# Reviewing a nanobody against a Capnocytophaga Tsi6 family immunity protein

The nanobody covered a surface of helices and adjoining loops on a Tsi6 family immunity protein from Capnocytophaga. This patch combined aromatic and aliphatic side chains with several charged ones.

Target sequence: MYIPLERNLTRKYFRELLARAIELTEKEIEATPSLLIYKSILNQLYDINKRVVEEGRTFSNEEAHQRYTIGTIAIRYFDGYEGFEYADILTDISYGISKYSNIPES

Starting nanobody sequence: QVQLVESGGGLVQAGGSLRLSCAASGYISSIRAMGWFRQAPGKEREGVAAMDRDGDLALYADSVKGRFTISRDKGKNTVYLQMDSLKPEDTATYYCAAFIVTRGSRPELHWGQGTQVTVSS

Predicted complex (target, then binder):
Amino acid sequence: MYIPLERNLTRKYFRELLARAIELTEKEIEATPSLLIYKSILNQLYDINKRVVEEGRTFSNEEAHQRYTIGTIAIRYFDGYEGFEYADILTDISYGISKYSNIPES
Amino acid sequence: QVQLVESGGGLVQAGGSLRLSCAASGYISSIRAMGWFRQAPGKEREGVAAMDRDGDLALYADSVKGRFTISRDKGKNTVYLQMDSLKPEDTATYYCAAFIVTRGSRPELHWGQGTQVTVSS
């Protein structure tokens, strides 16, 4: 069951949301391989996993927004509707990039 | 419920330009983005360019960056694809698509009928 990242602001939960977003995005690409929006999202999610989670790179809020657009995509392309878990997860990941190194593991 | 009408395709020599248009009508309130795909014979359909309804974020395939520009008219549900520096490998049927998002459901794509672009060497 999805809960917002702010209600469980931990590195472990961030990684769970990231893994879930990757899984959901991969399924969308399997269904429709040609969609630029999901290709862009997936490339960014892989990069977040590599830089933030695996390498421990620290991003300021400004650096995160310069490098990653998944939050903007969630708002502009999906209109940020409540009840669309996928879009909410992308927004949470975008929020968590700059916080990951400074929040507890669990 | 959504109708997409493309225009502007044709035959052009390599290095030339074309401008495609796509007008959306019908139930347009749920269109969150519009864009262009292309399909050459024997190849999979691929995304070319996309833009959100407000014109704030454009996405491009790597193969067309710097040569193609997507744009839209504010207040009208029309998107354009300016195609410059055309190459024979850009030859394809180009399809307009509308990205439909409604509350609580998966996004859908609606397609136009396509317009042929042929780039001769």
């Amino acid at each position: 069951m999805y809960i917002p990242l702010e209600r469980n602001l931990t590195r472990k939960y961030f990684r769970e949301l990231l893994a879930r977003a990757i899984e959901l995005t991969e399924k969308e690409i399997e269904a429709t391989p040609s969609l630029l929006i999901y290709k862009s999202i997936l490339n960014q999610l892989y990069d977040i996993n590599k830089r933030v989670v695996e390498e421990g790179r620290t991003f300021s809020n400004e650096e995160a927004h310069q490098r990653y657009t998944i939050g903007t995509i969630a708002i502009r392309y999906f209109d940020g509707y409540e009840g669309f878990e996928y879009a909410d997860i992308l927004t949470d990941i975008s929020y968590g990039i700059s916080k990951y190194s400074n929040i507890p593991e669990s | 419920q959504v109708q997409l009408v493309e225009s502007g395709g044709g035959l052009v020599q390599a290095g030339g330009s074309l401008r495609l248009s796509c007008a959306a009508s019908g139930y347009i309130s749920s269109i969150r983005a519009m864009g262009w795909f292309r399909q050459a014979p024997g190849k999979e359909r691929e995304g070319v360019a996309a833009m959100d309804r407000d014109g704030d974020l454009a996405l491009y395939a790597d193969s067309v960056k710097g040569r193609f520009t997507i744009s839209r008219d504010k207040g009208k549900n029309t998107v354009y694809l300016q195609m410059d520096s055309l190459k024979p490998e850009d030859t394809a049927t180009y399809y307009c698509a509308a990205f439909i998002v409604t509350r609580g459901s998966r996004p859908e794509l609606h397609w136009g009928q396509g317009t042929q672009v042929t780039v001769s060497s």

Numbering runs sequentially along each chain and follows no antibody scheme. All structures and outcomes described here came from computation, and none was measured in the laboratory.

At the start, target Y77 met all three of the nanobody's binding loops (CDRs). CDR2 also lay against target T72, I73 and R76, while CDR3 covered I37, F78 and Y81, and the framework met S34 and L35. The target's E28, D79 and E82 paired with binder arginines. Each variant was compared with the working design, meaning the best one up to that point.

## G104A

Binder G104, in CDR3, had no lasting contact with the target. The G104A variant's predicted engagement remained steady. Alanine made no lasting contact either, which suggested room for a methyl group but nothing for it to grip. The starting sequence remained the working design.

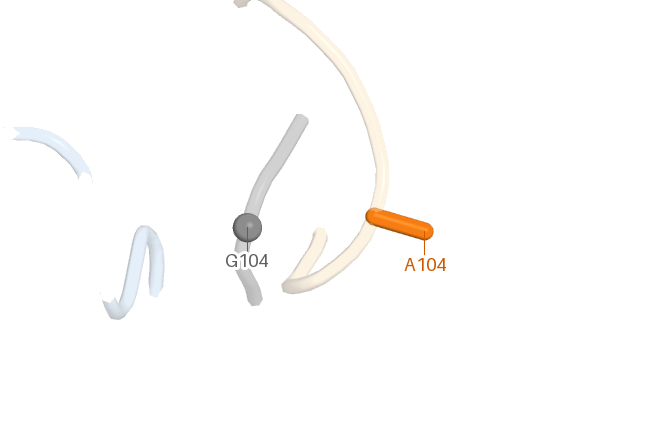
G104A, with the old binder laid onto the new pose, the old side chain gray and the new one orange; target residues, blue in close-ups, are too distant to appear. The close-ups each come from a single predicted structure, whose polar contacts are dashed; a bond that most other predictions lack is treated as absent in the text.

## R32Y, T102V and L109R

Binder R32, in CDR1, lay against target Y77 and formed a salt bridge with D79. In CDR3, T102 grazed target Y81 and L109 rested on L35. Given these mutations, the model expected greatly diminished binding, and they were dropped. No reliable complex emerged. Losing the salt bridge or placing a charge beside target L35 could have been responsible, but the effects were not separable.

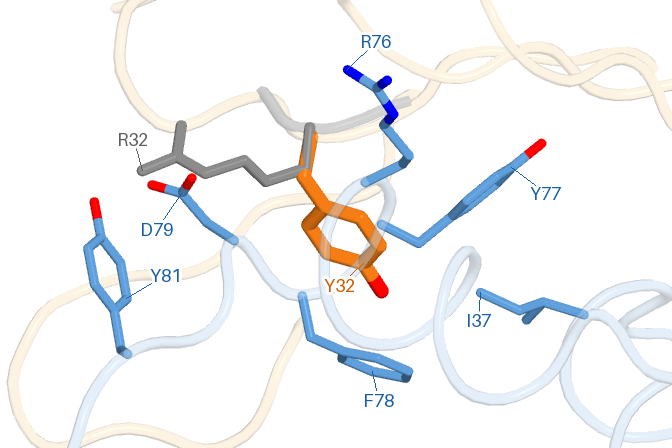
R32Y, laid onto the earlier design's pose, with target residues including Y77, D79 and Y81.

## G104H

This variant put histidine in place of CDR3's G104, which had no stable partner on the target. Its modelled binding paralleled that of the working design, and it was not kept. H104 only brushed target Y81. Backbone hydrogen bonds appeared from binder R45 to target S34 and from binder R103 to target E82, without a net benefit.

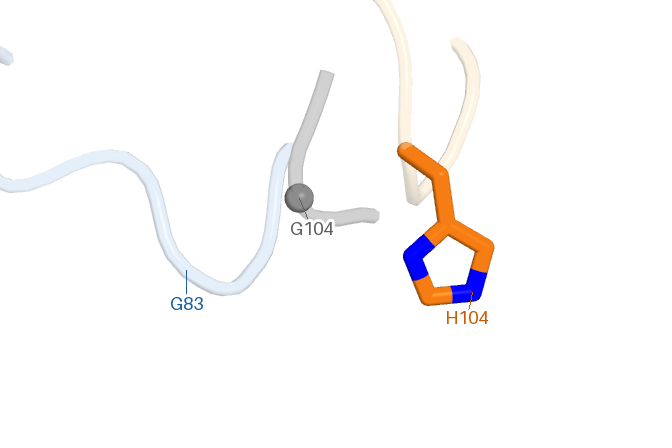
G104H with target G83.

## P107L

Binder P107, in CDR3, sat against target F78. In prediction, P107L was a setback, so proline stayed. Leucine still reached F78, and binder V101 and S105 gained contacts with target Y81 and F84, respectively. However, binder F99 lost its hold on target I37, Y77 and F78. Proline restricts the backbone and may have held the loop in a shape that seated F99.

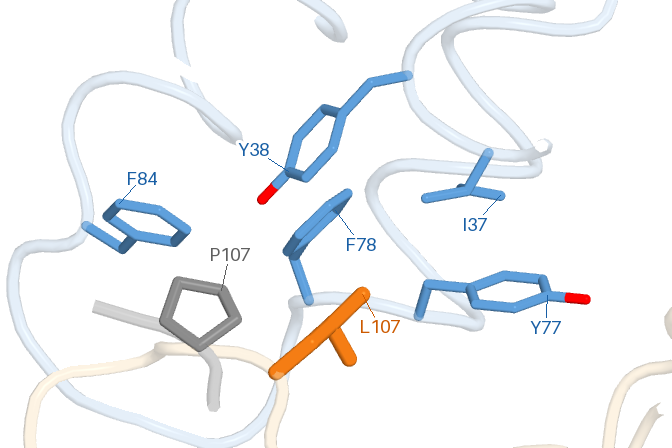
P107L with target I37, Y38, Y77, F78 and F84.

## R32Y, T102G and P107A

Binder R32 touched target Y77 and paired with D79, while CDR3's T102 skimmed target Y81 and P107 met F78. The variant was predicted to lose much of its affinity and was discarded. It could not be placed on the target with confidence. The lost charge pair and a more flexible CDR3 were both plausible causes, though neither was isolated.

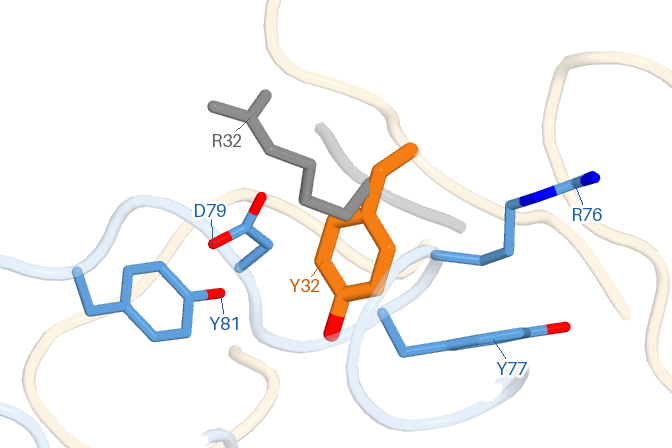
R32Y with target R76, Y77, D79 and Y81.

## A33L, F99L and L109F

Binder A33, in CDR1, lay against target Y77. In CDR3, F99 spanned target I37, Y77 and F78, and L109 met L35. The variant's computed engagement faded sharply, and it was set aside with no dependable bound structure. All the replacements were hydrophobic, suggesting that shape mattered as well as nonpolar character somewhere among these positions.

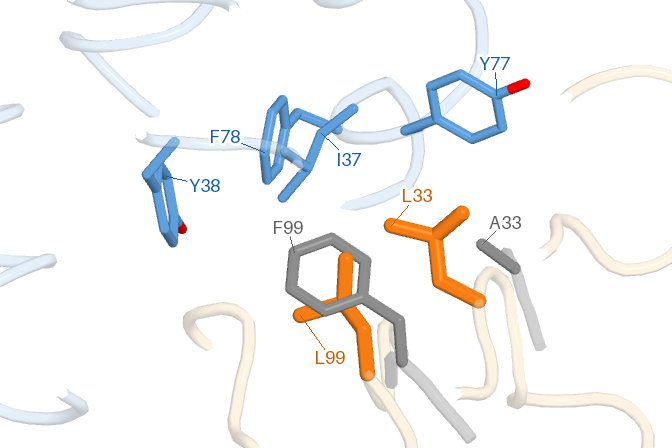
F99L and A33L with target I37, Y38, Y77 and F78.

## D56I

Binder D56, in CDR2, lay against target R76 and formed a salt bridge with it. Given D56I, the model expected improved binding, and this became the working design. Isoleucine kept the contact with R76 without the charge pair. At target S34, binder R45 gained a backbone hydrogen bond while binder F37 lost contact. Exposed salt bridges often contribute little, so nonpolar contact along the arginine's long side chain may have been worth more.

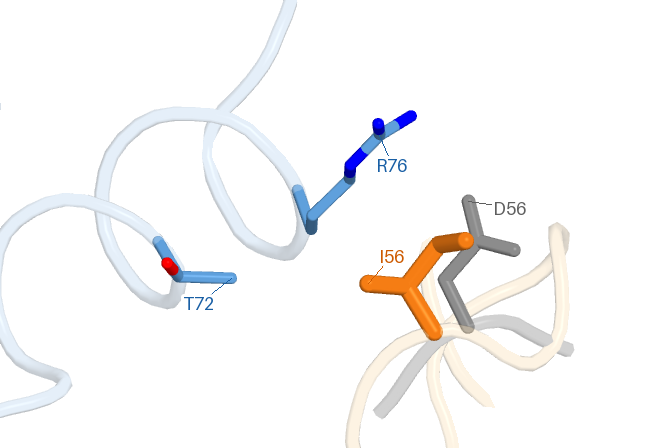
D56I with target T72 and R76.

## R106N

Binder R106, in CDR3, formed a salt bridge with target E28. The R106N variant's predicted binding fell far short of the working design's, and arginine was retained. The model found no convincing way to seat the variant. Asparagine is short and neutral, so it probably could not replace the long, charged link to E28.

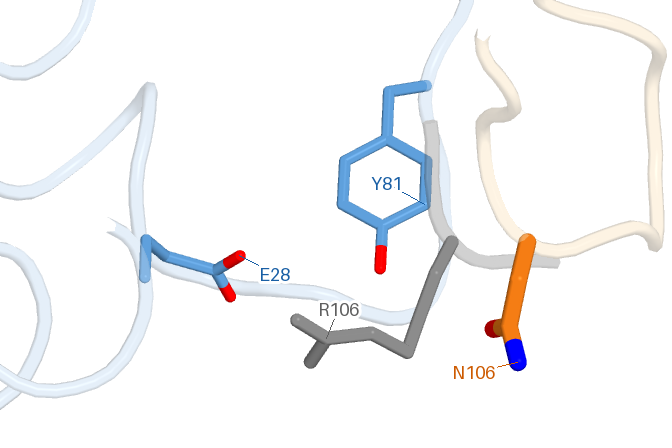
R106N, laid onto the earlier design's pose, with target E28 and Y81.

## A33Y, D52M and L57V

Binder A33 touched target Y77. In CDR2, D52 lay against target R76 and Y77, L57 met T69 and I73, and both made backbone hydrogen bonds to Y77. The computed result was a major setback, and the mutations were dropped. With no trustworthy complex to inspect, crowding around Y77 and a shorter reach from position 57 remained only possible explanations.

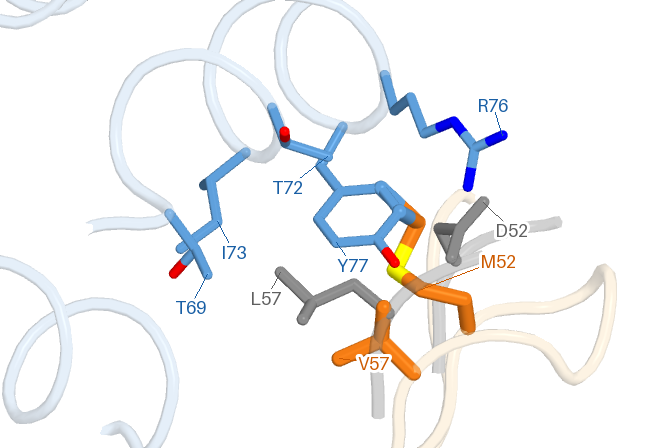
D52M and L57V with target T69, T72, I73, R76 and Y77.

## M51V, T102R and G104A

These binder residues made only glancing contacts: M51 in CDR2 with target Y77, T102 in CDR3 with G80 and Y81, and G104, by now, with E82. The variant was predicted to gain affinity, and all three mutations entered the working design.

V51 and R102 kept the same faint contacts, and A104 had no lasting one. Binder F37 regained target S34, and binder R103 formed a backbone hydrogen bond with target E82. The benefit may have come indirectly through loop shape, but no single mutation could be credited. G104A alone had been neutral in the starting design.

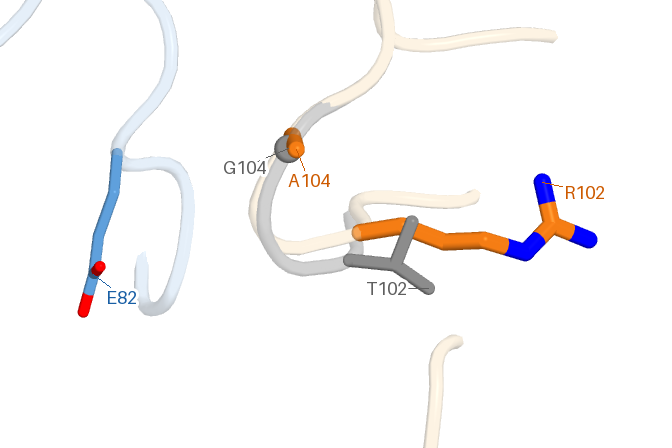
T102R and G104A with target E82.

## D52K, F99N and L109K

Binder D52 met target R76 and Y77, while F99 covered I37, Y77 and F78, and L109 touched L35. Predicted engagement dropped steeply, and the variant was not kept. Its position on the target was unresolved. Lysine at 52 might have repelled target R76, and the other mutations put polar groups against a hydrophobic surface. Any of them could have contributed.

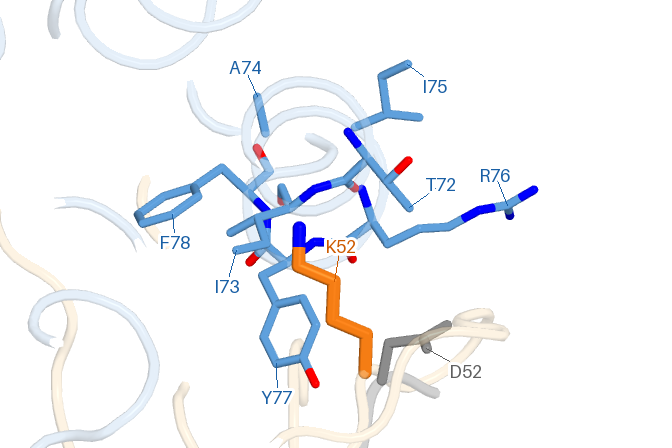
D52K, laid onto the earlier design's pose, with target T72 through F78.

## R53S

Binder R53, in CDR2, made only slight contact with target D79. Given R53S, the model expected better binding, and the mutation was carried forward. Serine had no persistent target contact. Binder R32 lost its close packing against D79 but kept the salt bridge. The contacts did not explain the gain, although removing a bulky positive side chain may have eased local crowding or repulsion.

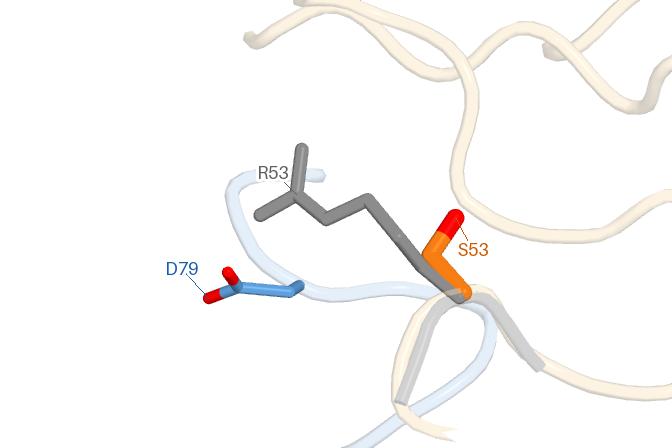
R53S with target D79.

## L59I

Binder L59, in CDR2, rested on target L36, I37 and Y77. The L59I variant roughly matched the working design in modelled binding, so leucine stayed. Isoleucine kept I37 and Y77 and exchanged L36 for S40 and I73. This part of the target apparently accommodated either branching pattern in a hydrophobic side chain of this size.

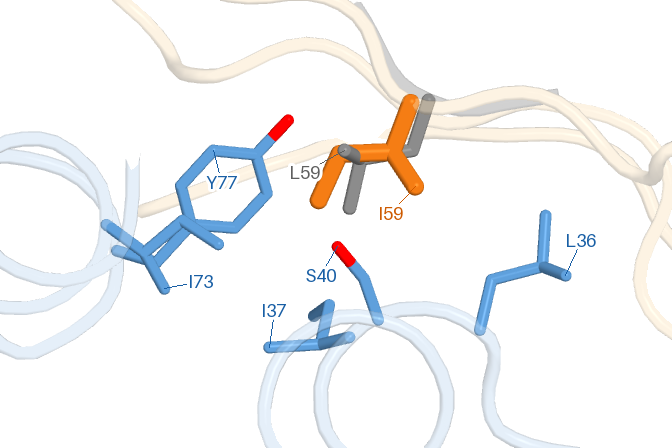
L59I with target L36, I37, S40, I73 and Y77.

## V101L

Binder V101, in CDR3, nestled against target F78 and Y81. The V101L variant was predicted to lose a great deal of affinity and was rejected. Leucine touched the same rings, and binder S105 gained a backbone hydrogen bond to Y81. However, the binder lost R32's salt bridge to target D79, R103's backbone bond to E82 and P107's contact with Y81. The longer side chain probably displaced its neighbours.

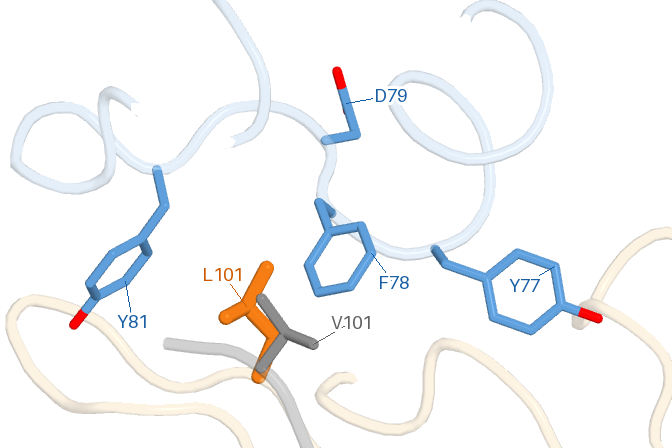
V101L with target Y77, F78, D79 and Y81.

## P107R

Binder P107 now lay against both F78 and Y81 of the target. P107R amounted to a large predicted setback and was not adopted. Arginine left those rings, forming a salt bridge with target E28 and a hydrogen bond to Y38. Binder R102 and R103 gained backbone bonds to target Y81, but R103 lost its bond to E82, and CDR2's contacts shifted. As with leucine, new contacts apparently could not make up for the loop shape that proline supported.

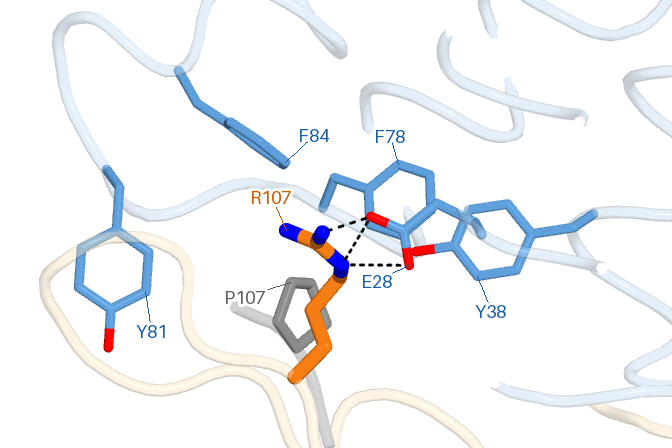
P107R with target E28, Y38, F78, Y81 and F84.

## R106Y

Binder R106 still paired with target E28. The R106Y variant's modelled engagement weakened greatly, leaving the working design unchanged. Tyrosine settled against target F84, and the salt bridge was gone. Together with R106N, this suggested that neither a small polar group nor an aromatic ring could stand in for the positive charge.

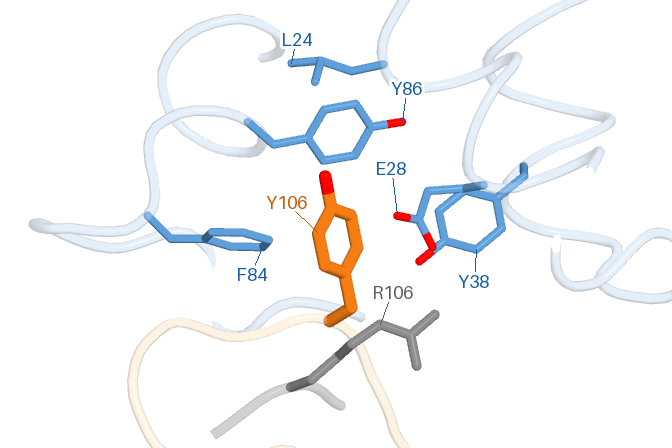
R106Y, with the old binder laid onto the new pose, beside target L24, E28, Y38, F84 and Y86.

## M51V, R53S, D56I, T102R and G104A together

The best design overall carried these five mutations. It was predicted to bind far better than the starting nanobody, and its interface was modelled with confidence.

Final sequence: QVQLVESGGGLVQAGGSLRLSCAASGYISSIRAMGWFRQAPGKEREGVAAVDSDGILALYADSVKGRFTISRDKGKNTVYLQMDSLKPEDTATYYCAAFIVRRASRPELHWGQGTQVTVSS

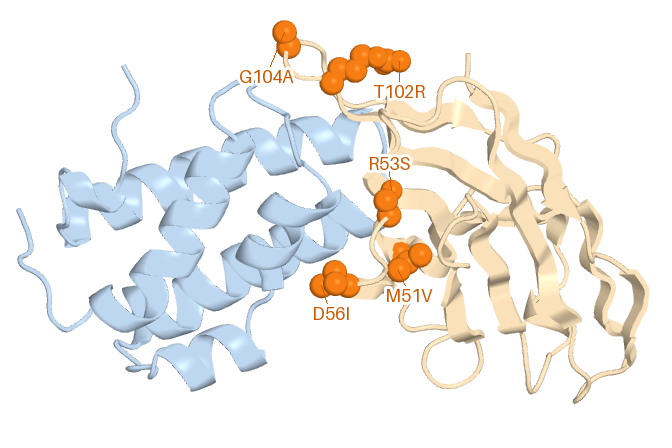
The final complex, with the target pale blue, the binder pale orange and the side chains that differ from the start as orange spheres.

## What this target wants from a binder

The predictions favored closely fitted hydrophobic cover for target L35, I37, Y77, F78 and Y81. Single mutations supported valine over the longer leucine at binder position 101 and proline at 107, while 59 accepted leucine or isoleucine. The binder's small A33, aromatic F99 and aliphatic L109 also covered this patch, with R32, D52 and L57 gathered around target Y77. Those six were changed only in combinations, all of which fared badly, so keeping them looked prudent although their individual needs were unresolved.

Among charge pairs, the predictions most clearly favored binder R106 opposite target E28. Binder R32 also retained its pairing with target D79. At binder position 56, isoleucine was preferred to aspartate, and binder D54 supplied a salt bridge to target R76 in the final model. Backbone hydrogen bonds tied binder R45 and G47 to target S34, and binder R103 to target E82.

The predicted gains came from position 56 and from lightly contacting positions: serine at 53 and the combined changes at 51, 102 and 104. The predictions argued against removing the charge at 106, lengthening 101, replacing P107, or changing several residues on the hydrophobic patch at once.